# Nanobody substitutions against a RecA-superfamily ATPase from Nitrososphaera

Target: MGDSREVPERKMAKGRAPTGISEFDAMLNGGFMKGDCVLVTGAAGTGKTNLALQFLYNGVVKYGENAVYVTFEQMPDQIYRDAKNLGMNLEKLEEENRLKVISTSPDVLVQNQDMISEFSSERAERIVIDSISYFELSRKNSVRDEIYTLIRYLKTKGATSMLLHEAQADTAHGFGSYDHGLSFLADTVVVLKYVEIESAIRRAVAILKMRGSDHEKTLREIRITSKGIEVGGSFEQWEGVLSGAPHKSFALRVSKAFGGI

Starting nanobody, numbered sequentially along the chain: QVQLVESGGGLVQAGGSLRLSCAASGSISSALTAGWYRQAPGKQRELVAAIDYSGSIDYADSVKGRFTLSRDNAKNTVYLQMNSLKPEDTAVYYCNVFKRRSYWGQGTQVTVSS

In silico complex, binder last:
Amino acid sequence: MGDSREVPERKMAKGRAPTGISEFDAMLNGGFMKGDCVLVTGAAGTGKTNLALQFLYNGVVKYGENAVYVTFEQMPDQIYRDAKNLGMNLEKLEEENRLKVISTSPDVLVQNQDMISEFSSERAERIVIDSISYFELSRKNSVRDEIYTLIRYLKTKGATSMLLHEAQADTAHGFGSYDHGLSFLADTVVVLKYVEIESAIRRAVAILKMRGSDHEKTLREIRITSKGIEVGGSFEQWEGVLSGAPHKSFALRVSKAFGGI
Amino acid sequence: QVQLVESGGGLVQAGGSLRLSCAASGSISSALTAGWYRQAPGKQRELVAAIDYSGSIDYADSVKGRFTLSRDNAKNTVYLQMNSLKPEDTAVYYCNVFKRRSYWGQGTQVTVSS
Repeated sequence: MGDSREVPERKMAKGRAPTGISEFDAMLNGGFMKGDCVLVTGAAGTGKTNLALQFLYNGVVKYGENAVYVTFEQMPDQIYRDAKNLGMNLEKLEEENRLKVISTSPDVLVQNQDMISEFSSERAERIVIDSISYFELSRKNSVRDEIYTLIRYLKTKGATSMLLHEAQADTAHGFGSYDHGLSFLADTVVVLKYVEIESAIRRAVAILKMRGSDHEKTLREIRITSKGIEVGGSFEQWEGVLSGAPHKSFALRVSKAFGGI
Repeated sequence: QVQLVESGGGLVQAGGSLRLSCAASGSISSALTAGWYRQAPGKQRELVAAIDYSGSIDYADSVKGRFTLSRDNAKNTVYLQMNSLKPEDTAVYYCNVFKRRSYWGQGTQVTVSS
């Protein structure tokens, strides 16, 4: 009865790859599954790059891992500066051969994926691709197949990978409607989103999917500080936050309407 | 916004040499990659050679040792020196510059006769 398809002893061989952000790792029931592919999607400014940089940095300094950051957007000097402003000296880690920043193009990467794994004599345990959205800018009709091939490559190398994807601001309805099916390819899907509550713009994180592990089911507030991402509380007094149309619960509205509260 | 114009293609006998040039209408010093791709009839476009921000160059295995990529940032120009040409090098050669998005030239034909 289902035991041949769900054998717990075989799943117990998988370790965790914690982000080093305590409350976020708690949402992941201890961290991402080691060797898995994580899709992180959200609009510009929601914290995707900050999360990715912390994931890599903590992997190196807290967990003794080797890391690779691939960017299609910025020169390495700019990445070093941005990370240093958050207290993360990536340039020093690269000088020590524990982290590598690769600035390249999607076309070059697709045809030379070994550039990711050619990291001295050591295998990279954590890899970030910032951002797979640039595949759409460089390619026509093969984007999904190219991303699938990249995911297979990363999993074959045993890396815990994070693929960043920029969501369009005008597609805030439903988290899966704009990803071109990418969420089906990933083992874990993390969403970073702006929400408007009481005329204030706030940031939130949700974990939509995590194969092989339990995970936090609620939307949690986040803040981006000089020490990195901090995870706050849920939005229990509000309905519709994930859909982008938040409103206070009916019980609160009734209380206010009767002037007592 | 970058416009790319290739030159230097043509007909050459096997074992000969050609030098391709790609003139860019804007600065290429800020490009993450710049290089050359080729497409033979009935085949997919493939990387020939690309240079990244750091000056590191990737060559396709089929052209290593025969082709040399170079970049002149002051002239906004990318060059491909092709030596020891073979009939299988026959293709349309496209210049590419990646600067937040891909920019492509119109292509220049290279034909290597046996």

All structures and binding outcomes here are computed predictions, and none comes from an assay.

## CDR2 and CDR3

The first variant combines Y59Q in the binder's CDR2 with F98Y in CDR3. The starting design cannot be placed reliably on the target, so neither original residue has assignable contacts. Carrying both substitutions, the nanobody is probably a stronger binder, and it becomes the running best. Y98 lies against target F72, S105 and P106 and hydrogen-bonds to the F72 backbone, while Q59 makes no consistent contact. Y98 may anchor the complex, although the two effects are not separated.

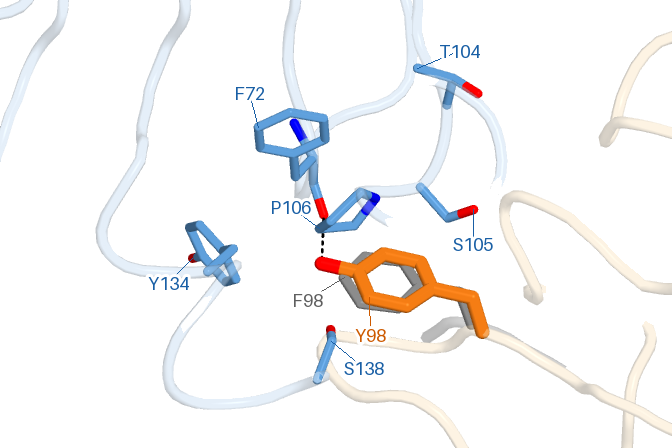
F98Y near target F72, S105 and P106, with the old side chain gray, the new one orange and target residues blue. Throughout, dashed lines are the polar contacts of just the one model drawn; the discussion ignores those that don't recur across predictions.

Y98Q replaces that ring and its link to target F72 with a flexible amide. The variant behaves in the model as a severely compromised binder, with no dependable placement. Glutamine can still form hydrogen bonds, so the broad aromatic face is probably needed here.

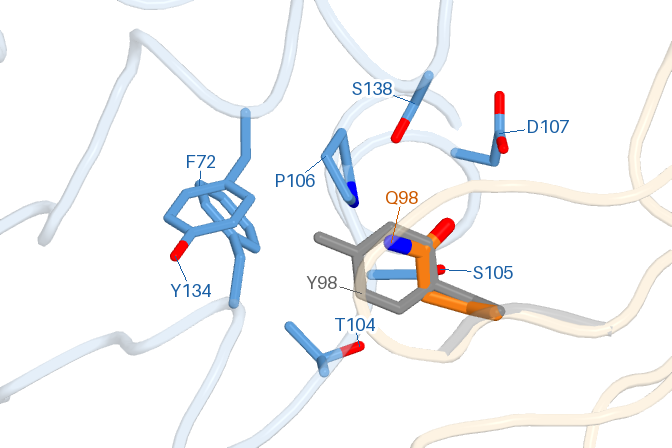
Y98Q overlaid on the earlier pose, near target F72, S105 and P106.

Y53H and S102N are introduced together. Binder Y53 rests on target M75, P76 and S103, and binder S102 touches target S138 and hydrogen-bonds to D107. Our model estimates that the pair greatly diminishes binding. The pose again becomes uncertain, and neither substitution can be blamed individually.

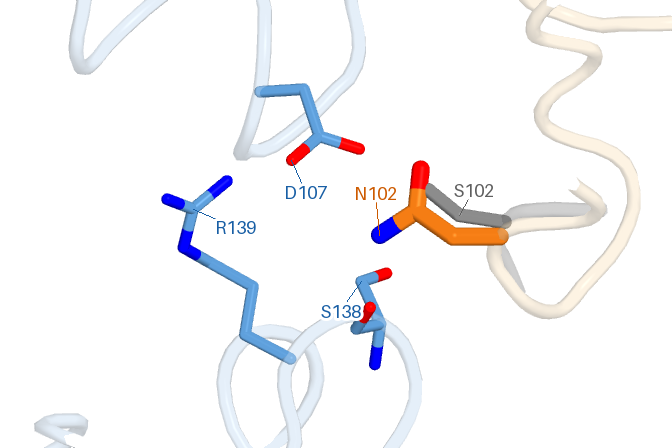
S102N overlaid on the earlier pose, near target D107, S138 and R139.

## CDR2 at target N112

D58A removes a CDR2 carboxylate that touches and hydrogen-bonds to target N112. The predicted verdict is a large gain, making this the running best. A58 still touches N112, while binder R101 loses contact with target L137. A charge partly shielded from water may have cost more than its hydrogen bond repaid.

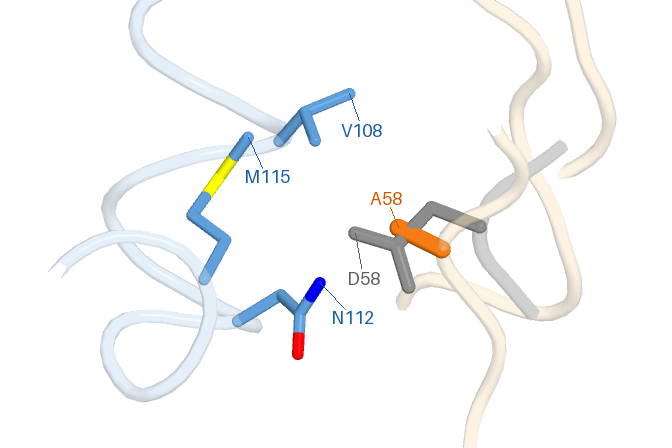
D58A beside target V108, N112 and M115.

A58N puts an uncharged amide in place of the methyl group touching target N112. This is probably a neutral change, and alanine stays. N58 contacts target V108 and restores a hydrogen bond to N112. Since asparagine resembles aspartate in size, charge is the likelier explanation for aspartate's poorer showing.

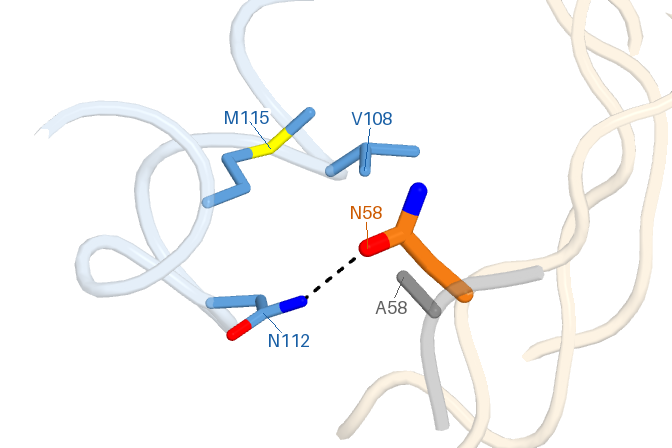
A58N beside target V108, N112 and M115.

## CDR1 and CDR3 at target F72 and S105

L32E is paired with Y98F. Binder L32, in CDR1, sits against target F72, E73, M75 and T104, while Y98 holds its bond to the F72 backbone. Against the running best, predicted binding is far worse. E32 only grazes M75, and F98 keeps the ring contacts without the hydrogen bond. Binder Y37 gains a bond to target D107, but binder L47 and S102 lose theirs to Q111 and D107. An acid near target E73 and the missing hydroxyl could both contribute.

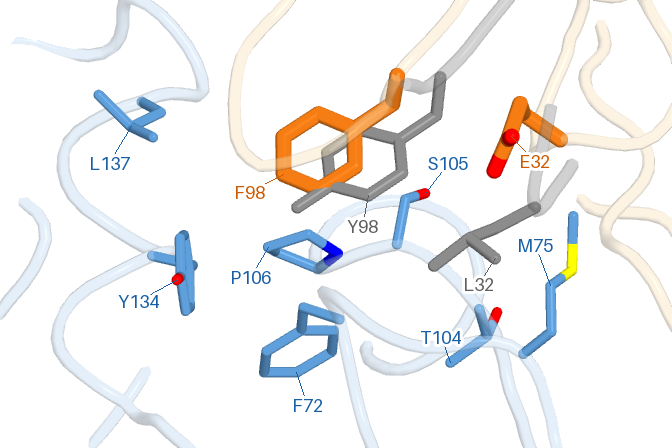
Y98F and L32E, with target F72, M75, T104, S105 and P106.

The next variant combines T33S with Y98S, again altering the ring on target F72. Binder T33 contacts target T104, S105 and V108 and hydrogen-bonds to S105. With both serines, the nanobody is probably a much weaker binder. S33 scarcely reaches S105, S98 has no stable contact, and the pose shifts. Losing the ring is a plausible cause, consistent with Y98Q, but T33S is not tested alone.

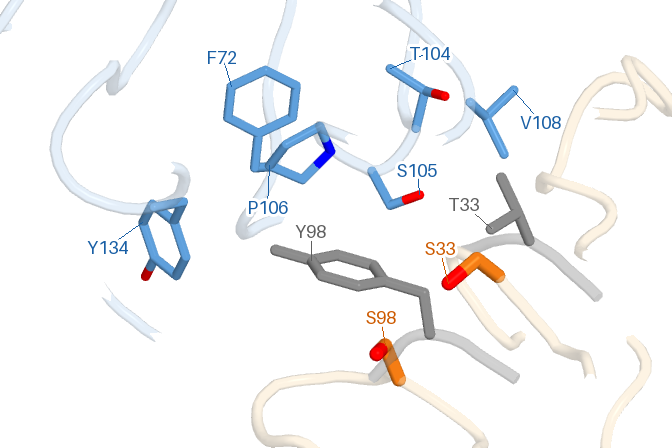
Y98S and T33S, with target F72, T104, S105, P106 and V108.

A31W enlarges a CDR1 residue that just brushes target M75. The variant behaves computationally as an equivalent of the running best and is not retained. W31 finds no lasting partner, suggesting that it faces solvent. Binder L32 loses contact with target T104, and T33 its bond to S105, at no evident cost.

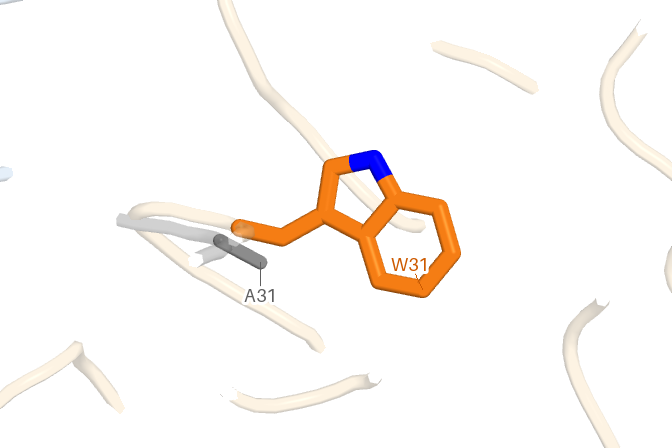
A31W, with no target residue close enough to be drawn.

L32Y places a phenol where leucine meets target F72, E73, M75 and T104. Our model estimates that it diminishes binding. Y32 additionally reaches target Q74 and S103 and hydrogen-bonds to the E73 and Q74 backbones, while binder Y37 and Y53 also gain bonds. However, binder R100 loses its salt bridge to target E73, and T33 and L47 lose bonds to S105 and Q111. The larger ring may secure its own contacts by displacing others.

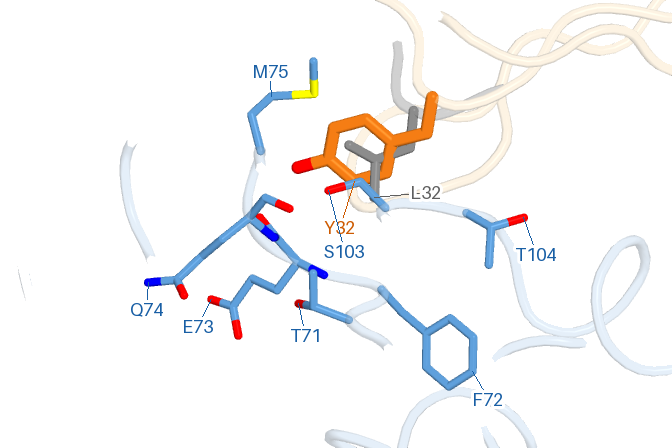
L32Y among target F72, E73, Q74, M75, S103 and T104.

## CDR2 and CDR1 at target M75 and V108

Y53S removes the CDR2 ring lying on target M75, P76 and S103. The computed verdict is neutral, and tyrosine stays. S53 touches only M75, and binder T33 loses its bond to target S105. This ring apparently contributes much less than the one at position 98.

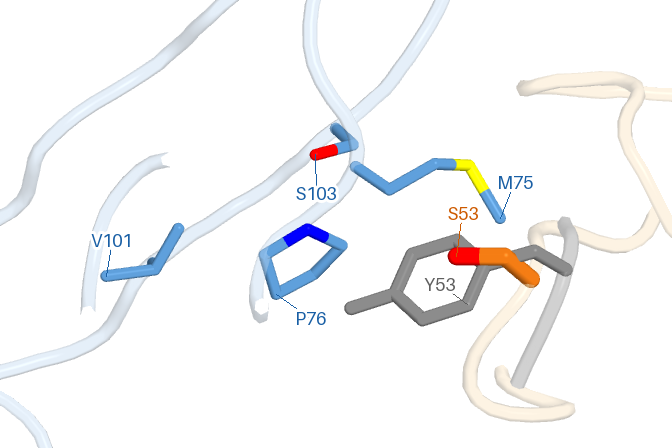
Y53S near target M75, P76 and S103.

A50E lengthens and charges a CDR2 residue in marginal contact with target V108. The result is probably a worse binder. E50 makes fuller contact with V108, and the bond from binder T33 to target S105 disappears. Valine offers a carboxylate no polar partner, which may explain the loss.

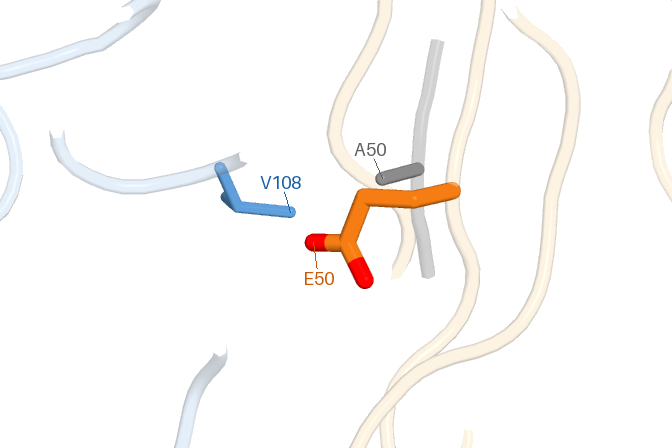
A50E beside target V108.

T33A trims the binder threonine that contacts target T104, S105 and V108, removing the hydroxyl available to S105. Predicted binding is better, and this variant becomes the running best. A33 only skims S105 and V108, but binder D52 now touches and hydrogen-bonds to target T104, and Y37 bonds to D107. Binder L32 leaves M75, and L47 and S102 lose their bonds to Q111 and D107. The smaller side chain may let neighbouring residues settle more favorably.

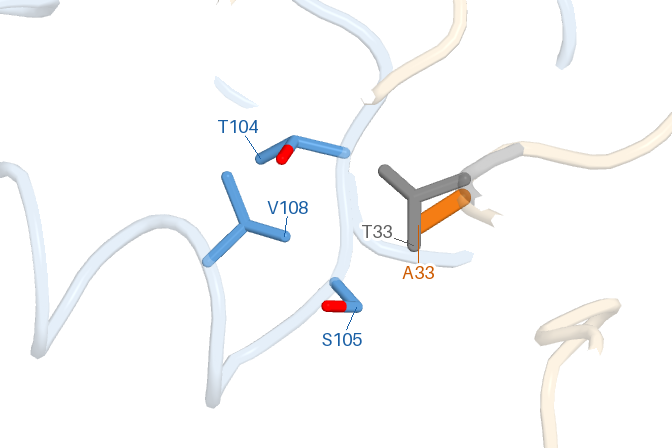
T33A beside target T104, S105 and V108.

## Around target M115, M75 and S138

S56D adds a charge to the CDR2 residue touching target M115. Carrying it, the nanobody probably binds no differently from the running best, so serine stays. D56 keeps the M115 contact, and binder S54 gains a bond to the target S103 backbone. The carboxylate may remain exposed enough to stay hydrated.

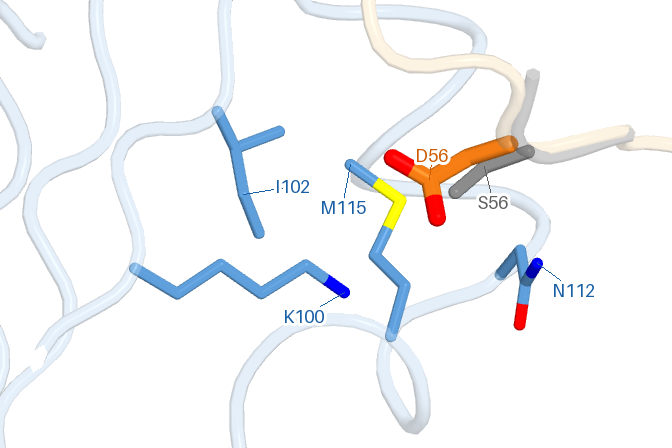
S56D near target K100, I102, N112 and M115.

Y53H is now tested alone. In the running best, binder Y53 contacts target M75, P76 and S103, with a backbone-to-backbone hydrogen bond to S103. The variant behaves in the model as an equivalent binder and is not adopted. H53 retains M75 and P76 but not S103, and binder L32 regains M75. This casts suspicion on S102N in the earlier pair, although the background has since changed.

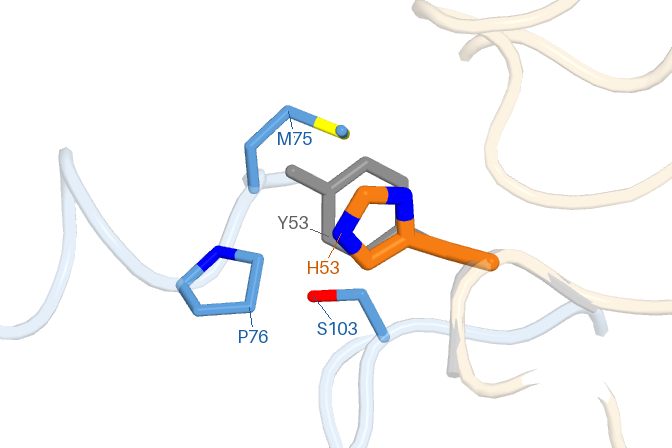
Y53H near target M75, P76 and S103.

A31V adds branching at a CDR1 position that now has no regular target contact. Our model estimates that binding is essentially unchanged, and alanine stays. V31 lightly touches target M75, and binder L32 regains contact with it. As with tryptophan, the added bulk seems to find little to bury.

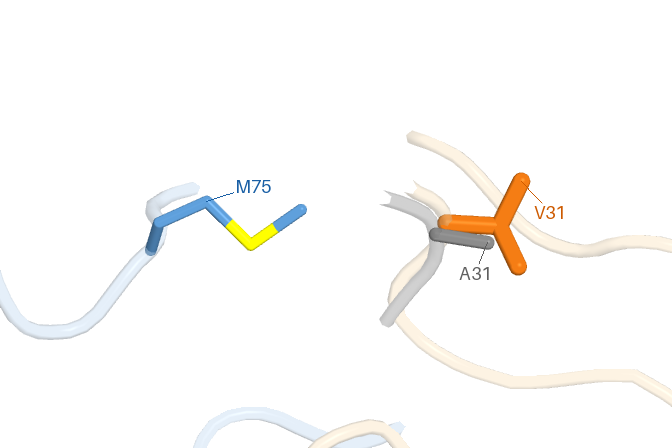
A31V near target M75.

S102D alters a binder CDR3 serine that no longer contacts the target consistently. The predicted verdict is neutral, and the substitution is not kept. D102 only brushes target S138. The position appears peripheral in this pose, which need not have been true when it bonded to target D107.

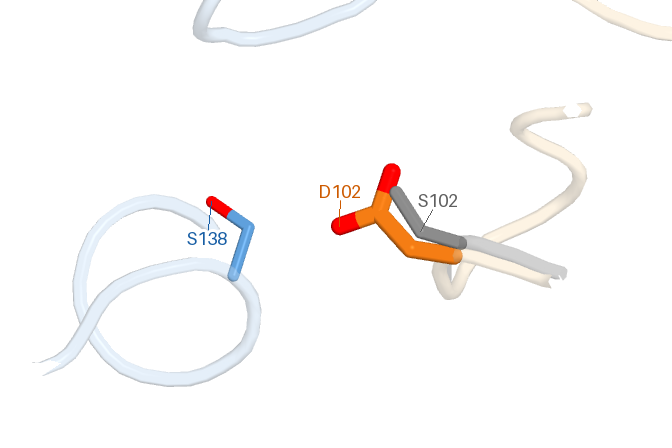
S102D near target S138.

## The assembled interface

The best design overall carries T33A, D58A, Y59Q and F98Y. It has a confidently modelled interface and is predicted to bind far better than the start.

Final nanobody: QVQLVESGGGLVQAGGSLRLSCAASGSISSALAAGWYRQAPGKQRELVAAIDYSGSIAQADSVKGRFTLSRDNAKNTVYLQMNSLKPEDTAVYYCNVYKRRSYWGQGTQVTVSS

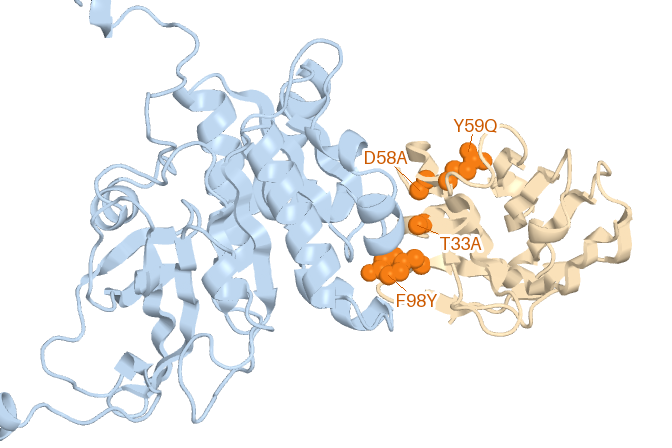
The whole final complex, with the target pale blue, the binder pale orange and side chains that differ from the start as orange spheres.

The predictions favor tyrosine at binder position 98, with its ring on target F72, S105 and P106 and a hydrogen bond to the F72 backbone. Beside it, they favor a medium-sized hydrophobic residue, L32, against target F72, E73, S103 and T104, with binder R100 forming a salt bridge to E73.

Around target V108, they favor small or uncharged side chains: alanine at binder positions 33 and 50, and alanine or asparagine at 58. Hydrogen bonds complete the modelled interface, from binder D52 to target T104, Y37 to D107 and Y53 to S103, with backbone-mediated bonds from binder I57 to N112 and Q59 to Q111. Binder positions 31, 53, 56 and 102 tolerate the single substitutions tried.

The predictions argue against acids at binder positions 50 and 58, a bulky ring at 32 and loss of the ring at 98. Glutamate at 32 and phenylalanine at 98 are also suspect, though they were tested only together. Extra contacts alone are a poor guide, since L32Y adds them and lowers predicted binding, whereas T33A gives up its own and raises it.